Interviewer: The target is a GIY-YIG nuclease family protein from Chitinophaga: MQINIRKEMTYGSNDKAIPAFARHFYVYIMTDEAHSLLFVGLTNNLFRDVQLHRNGQMEGLPQDKRMHKLVYLEYHEELSEGIWRRNEIFNDTLINQVSLIVQANPAWEDLTPGLEEPVQ

The starting minibinder is: NRKRRRLMRLARIMLKIARAKGIRVYNYDFEDMEELYEENKELVSEEEREFFEEFLENATEEEKEFFMEALRILVRFLEQYEEERRRRRRR

Predicted complex (target, then binder):
């Protein structure tokens, strides 16, 4: 499966206020080569998140936890939808999480090569 | 969805406190967040305090979970935004 997602990054310009975030959000699943661990995440910059996972720098994980394969993507335009969906998948059983991946990506291909870098 | 918008507003109220105090909330549970709020609630308006405290008294476990994940995500996005601004200035 090849996913070619063009992504634009938009931020508010007010330094003293909480900025408006982009309207392009991704619920995603990272895994290791053995498919033994699943990380369910939400981001507005998927390319950056994948790099953080590969470098062991992802917030909320121990520094020695690296995940190299992006195996699932879901696009959301609304942040609150993304948060709800991420939590729904995260709280589901491992069997259902695996089923979700298999339905969209039966070969468990690394989806990273299909990503575009953020447009500046 | 009115319920999700309400929870996002609540997360943004707490984000103001976290930002003002320079506090990372990734390892906070809900009780840690309550303590942070109580120690710093003067940083938000009376209207915001009333709104937030109604949530504290009445939140379901599902609402608490959504709120905490919303807060963690907003903190992370803000940090990424600020880092991107620093990189652009150096270029």
């Amino acid at each position: 499966m090849q996913i070619n997602i063009r992504k634009e990054m938009t931020y508010g310009s007010n330094d003293k206020a909480i900025p408006a975030f982009a309207r392009h959000f991704y619920v995603y699943i990272m895994t290791d080569e053995a498919h033994s661990l699943l990380f369910v995440g939400l981001t507005n910059n998927l390319f950056r998140d994948v790099q953080l996972h590969r470098n062991g720098q992802m917030e909320g994980l121990p520094q020695d936890k690296r995940m190299h394969k992006l195996v699932y993507l879901e696009y959301h335009e609304e942040l609150s939808e993304g948060i709800w969906r991420r939590n729904e998948i995260f709280n589901d059983t491992l069997i259902n999480q695996v089923s979700l991946i298999v339905q969209a990506n039966p070969a468990w291909e690394d989806l990273t090569p299909g990503l575009e870098e953020p447009v500046q | 969805n009115r319920k999700r918008r309400r929870l996002m507003r609540l997360a943004r109220i707490m984000l103001k406190i976290a930002r003002a105090k320079g506090i990372r909330v990734y390892n906070y549970d809900f009780e840690d967040m309550e303590e942070l709020y109580e120690e710093n609630k003067e940083l938000v308006s009376e209207e915001e305090r009333e709104f937030f405290e109604e949530f504290l008294e009445n939140a379901t476990e599902e609402e608490k979970e959504f709120f905490m994940e919303a807060l963690r995500i907003l903190v992370r996005f803000l940090e990424q935004y600020e880092e991107e601004r620093r990189r652009r200035r150096r270029r």

Designer: All structures and outcomes here are computed, not measured, with each effect coming from a comparison of predicted interfaces.

Interviewer: What does Y26→K + Y81→H do to the binder?

Designer: Predicted affinity decreases. In the parent, loop residue Y26 rests against target E59, and Y81 in helix 4 against target P19. The variant has no reliable pose, so neither tyrosine's role can be singled out.

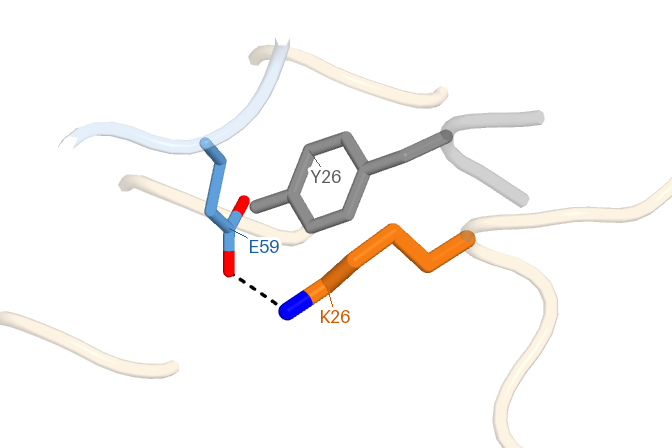
Y26→K beside target E59, with the old side chain gray, the new one orange and target residues blue. In every panel, a dashed line is a polar contact in that particular model; the discussion ignores those that don't recur across predictions.

Interviewer: And I73→T, in helix 4?

Designer: It scores above the parent and replaces it. Isoleucine lies against target L42; the smaller, more polar threonine only grazes target L42, L79 and I83, and the binder shifts. These contacts don't explain the gain.

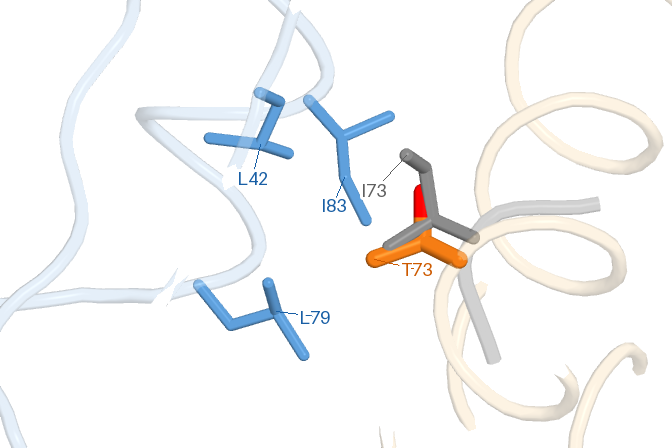
I73→T with target L42, L79 and I83.

Interviewer: How about R19→G + A70→G + L74→I?

Designer: A large predicted loss, with no dependable pose. The parent's R19, in helix 1, contacts target Y11 and K16 and hydrogen-bonds to the target's A17 backbone; A70 and L74 make only light contact. Two flexible glycines may destabilize the helices.

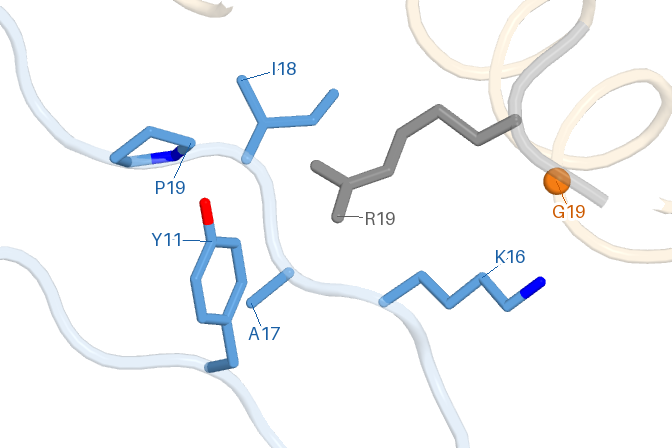
R19→G laid onto the parent's pose, near target Y11, K16 and A17.

Interviewer: And R19→G + F66→L + E84→D?

Designer: It scores far below the parent and cannot be placed confidently. Besides R19's contacts, this puts at risk F66's packing against target S80, I83 and W84, and E84's hydrogen bond to target N45 and salt bridge to target R48. Smaller side chains may not reach.

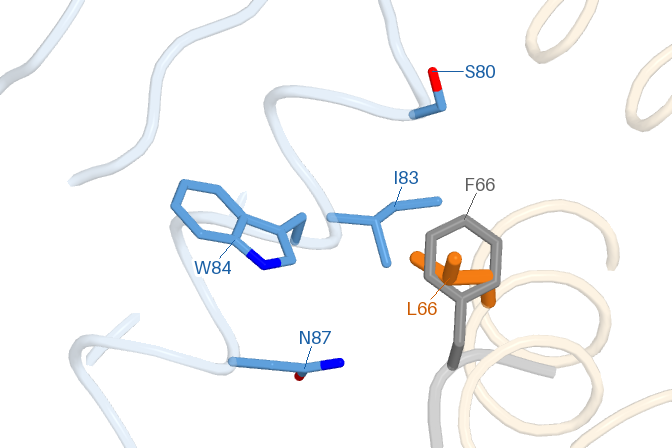
F66→L with target S80, I83, W84 and N87.

Interviewer: What comes of M8→N + T60→S?

Designer: Predicted affinity decreases sharply. M8, in helix 1, covers target L79, S80 and I83, whereas asparagine engages only S80, adding a hydrogen bond. Loop position 60 makes no steady contact either way. The binder shifts, losing links to target E59 and N91, and here the new contacts apparently don't compensate.

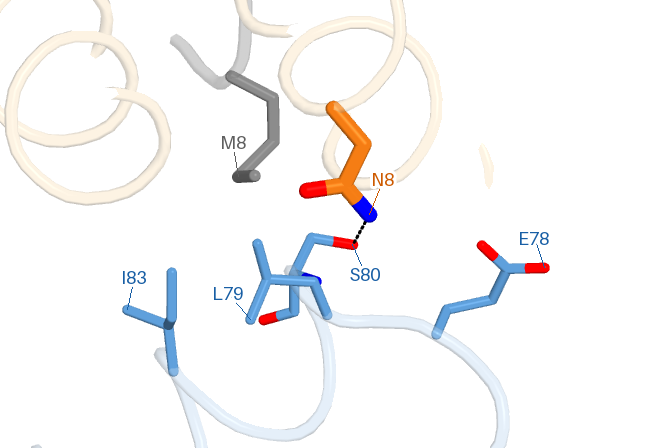
M8→N with target E78, L79, S80 and I83.

Interviewer: What about R4→L + F66→W?

Designer: The pair is predicted to be very damaging. Both original residues lean on target S80 and W84, and no reliable pose remains. Tryptophan may crowd that patch, though losing the arginine could matter too.

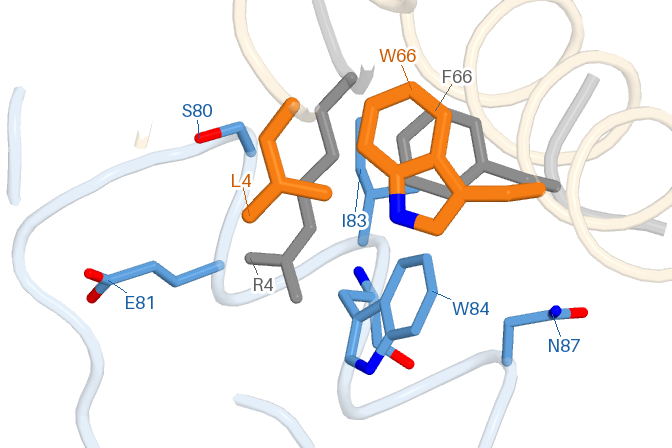
R4→L + F66→W around target S80, I83 and W84.

Interviewer: And M8→N + R19→A + A70→V?

Designer: A large predicted gain, making this the parent. In a shifted pose, N8 hydrogen-bonds to target E78 and to S80's side chain and backbone. A19 meets target I5 in place of arginine's partners, and V70 presses on target S80 and I83, where alanine only brushed I83. Valine may fill a gap, but no substitution is isolated. Since M8→N also appeared in a losing variant, its surroundings seem to matter.

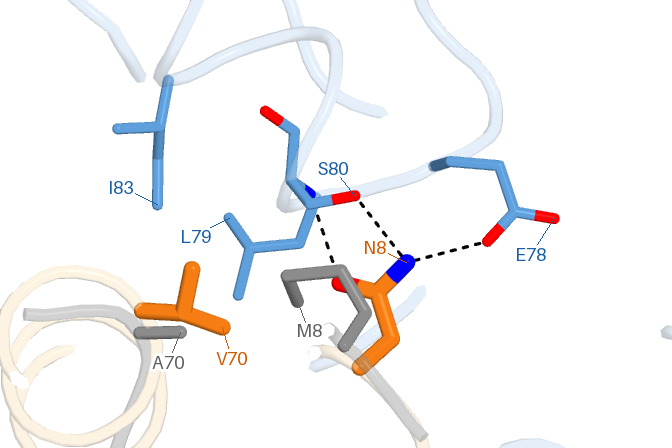
M8→N + A70→V near target E78, S80 and I83, with the old binder laid onto the new pose.

Interviewer: How does A11→F + V70→I fare?

Designer: It comes out far behind in the prediction. Isoleucine keeps valine's partners, and position 11 has no steady contact before or after. However, binder N1 and N8 lose backbone-mediated hydrogen bonds with target E81 and S80, so added bulk may displace helix 1.

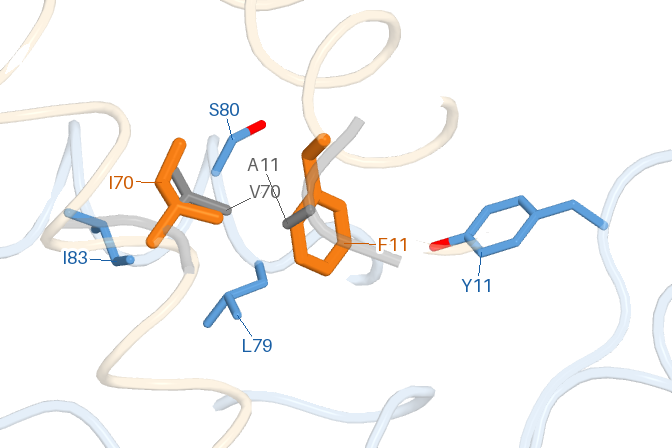
A11→F + V70→I with target Y11, L79, S80 and I83.

Interviewer: And I13→G + K16→N?

Designer: Predicted affinity decreases steeply. Neither position makes firm contact, yet the binder moves, N8 loses a hydrogen bond to target S80, and L15 leaves target M9 and F21. Glycine may loosen helix 1.

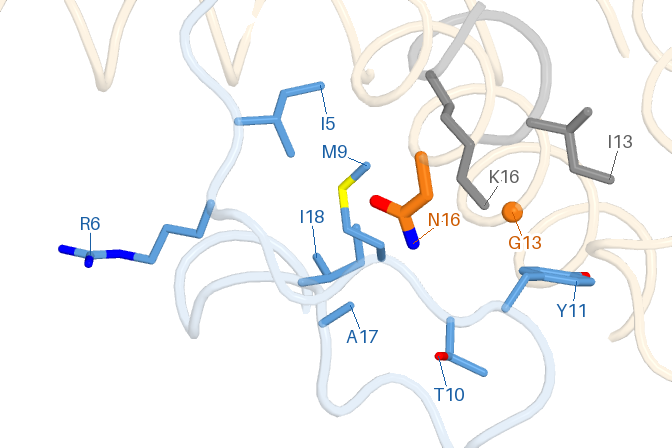
I13→G + K16→N near target I5, M9, A17 and I18.

Interviewer: What happens with R5→H + K16→L?

Designer: It scores below the parent. Glancing contacts give way to packing, H5 against target E78 and L16 against target R6, which doesn't explain the loss. Removing positive charge might contribute.

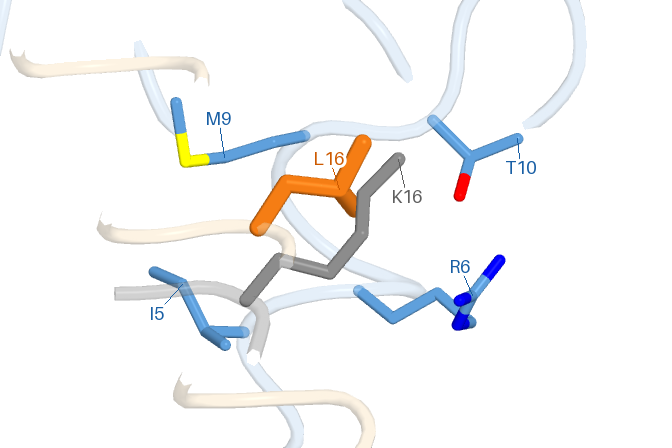
K16→L with target I5, R6, M9 and T10.

Interviewer: And L15→I + V70→L + R76→Y?

Designer: A large predicted loss. Position 15 lets go of target I5, M9 and F21, and position 76 loses its faint touch on target L42. L70 adds target L79, but the pose shifts, perhaps again because the site suits nothing larger than valine.

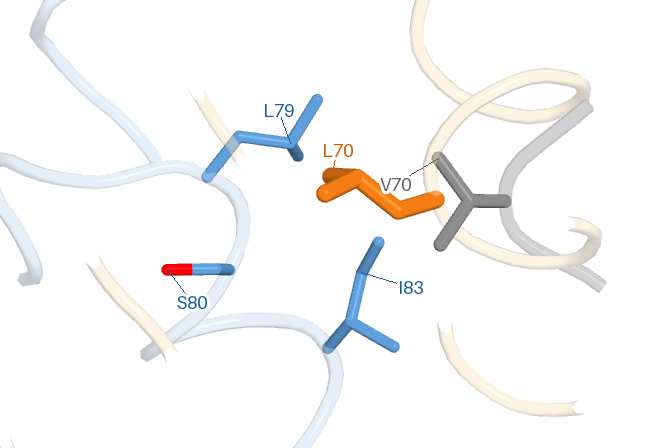
V70→L with target L79, S80 and I83.

Interviewer: What about N1→R + R12→Y?

Designer: It comes out behind in the prediction. Y12 sits more firmly on target M9, but position 1 loses its backbone hydrogen bond to target E81, and binder T73 and L78 lose some packing. The trade seems unfavorable.

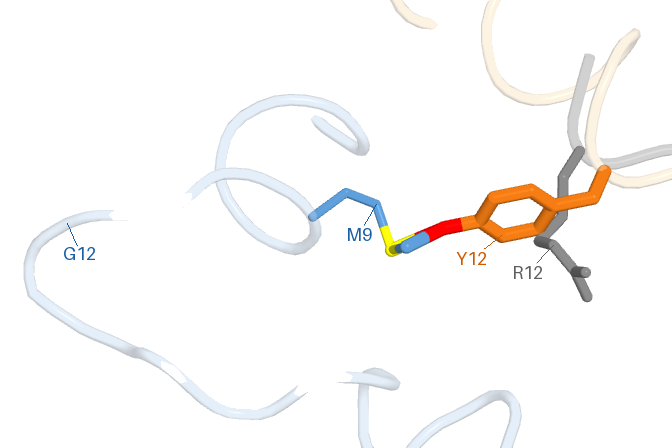
R12→Y with target M9 and G12.

Interviewer: And E69→N + E84→Y?

Designer: Predicted affinity decreases greatly. N69 only skims target I83 and N87, losing glutamate's hydrogen bond to N87. Y84 gives up target N45 and R48 for faint contact with target E117 and Q120. Uncharged tyrosine cannot keep the salt bridge, a plausible cost.

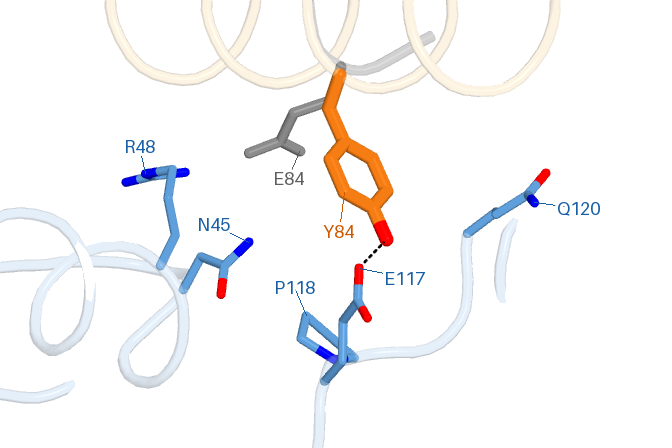
E84→Y with target N45, R48, E117 and Q120.

Interviewer: How does L15→A + L78→A + Y81→E compare?

Designer: It is predicted to be tolerated, scoring about level, so the parent stays. A15 loses most contact, while A78 and E81 still reach target F21. Binder V70 gains target L79 and Q80 hydrogen-bonds to target R48, possibly offsetting the lost packing.

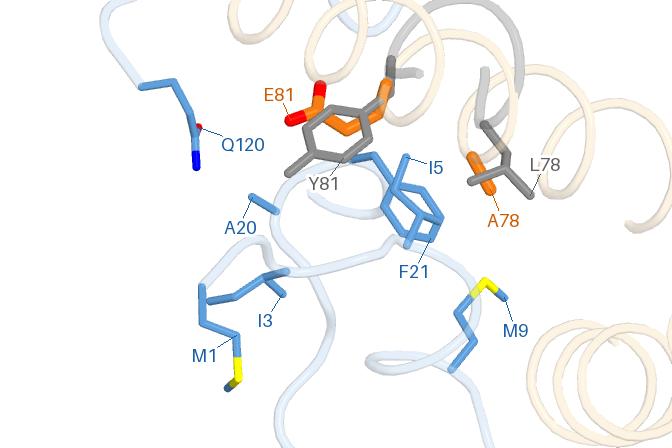
L78→A + Y81→E near target I5, A20 and F21.

Interviewer: And N8→R alone?

Designer: It scores far below the parent, with no trustworthy pose. Asparagine's compact amide hydrogen-bonds to target E78 and S80. Arginine is probably too long for that arrangement, despite the acidic neighbor.

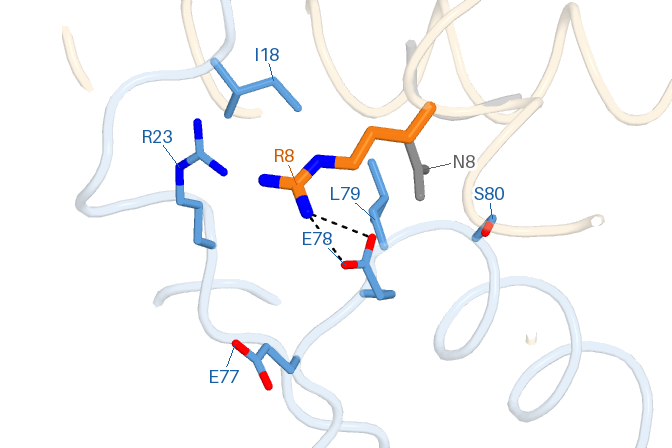
N8→R near target E78, L79 and S80.

Interviewer: What of R12→W + F66→V + F77→N?

Designer: It is predicted to be severely damaging, and the placement becomes uncertain. R12 has little contact in the parent, but F66 covers target S80, I83 and W84, and F77 nestles among target F25, L42, T43, N44 and L79. Removing both rings probably strips away central hydrophobic packing.

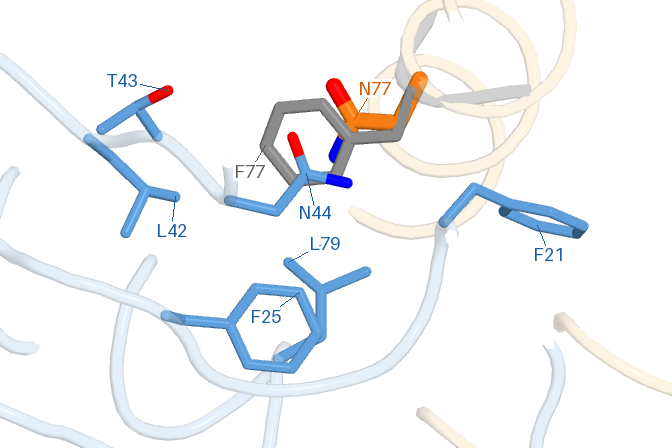
F77→N laid onto the parent's pose, among target F25, L42, T43, N44 and L79.

Interviewer: And E69→M?

Designer: Predicted affinity is essentially unchanged, and the parent is kept. Methionine still lies against target I83 without bonding to target N87. That bond looks dispensable, suggesting the earlier E69→N + E84→Y loss came from reduced packing or from position 84.

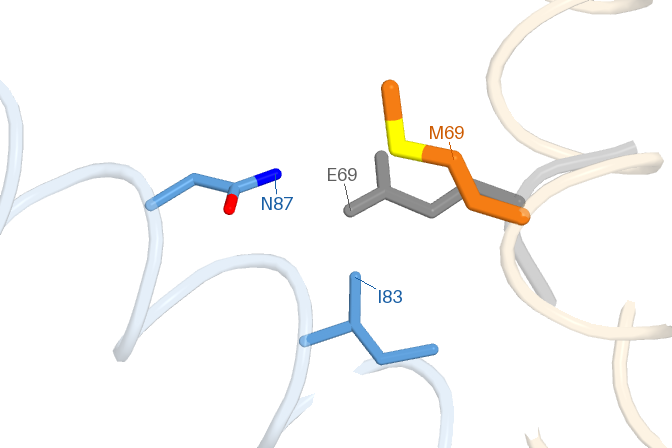
E69→M with target I83 and N87.

Interviewer: What does L78→A + E79→R do?

Designer: Predicted affinity increases, and both are carried forward. A78 keeps target F21 and exchanges target I5 for I3, which R79 also grazes; E79 had no steady contact. Binder V70 gains target L79 and Q80 bonds to target R48. Both also occurred in the level-scoring variant containing L78→A, so they don't fully explain the gain.

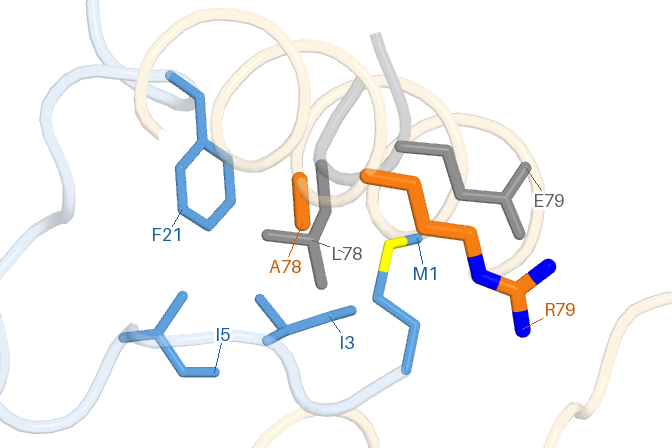
L78→A + E79→R with target M1, I3, I5 and F21.

Interviewer: Which design is best overall?

Designer: That one, scoring far above the start with M8→N + R19→A + A70→V + I73→T + L78→A + E79→R: NRKRRRLNRLARIMLKIAAAKGIRVYNYDFEDMEELYEENKELVSEEEREFFEEFLENATEEEKEFFMEVLRTLVRFARQYEEERRRRRRR

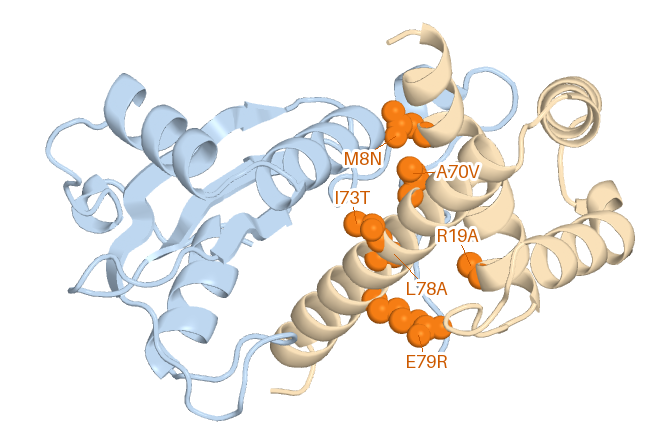
The final complex, with the target pale blue, the binder pale orange and substituted side chains as orange spheres.

Interviewer: So what does this target want from a binder?

Designer: The predictions favor hydrophobic packing from helix 4: F66 against target I83 and W84, valine at 70 against target L79, S80 and I83, and F77 against target F21, F25 and L79. Around that, they favor polar partners: a compact N8 bonding to target S80, R4 pairing with target E81, and acidic E84 with target R48. Threonine is preferred to isoleucine at 73, position 69 accepts glutamate or methionine, and alanine suffices at 19 and 78.

They disfavor arginine at 8, glycine within the helices, extra bulk at 70, and replacing F66, F77 or E84. Apart from the arginine, those warnings rest on combined substitutions, so each position's share remains an inference.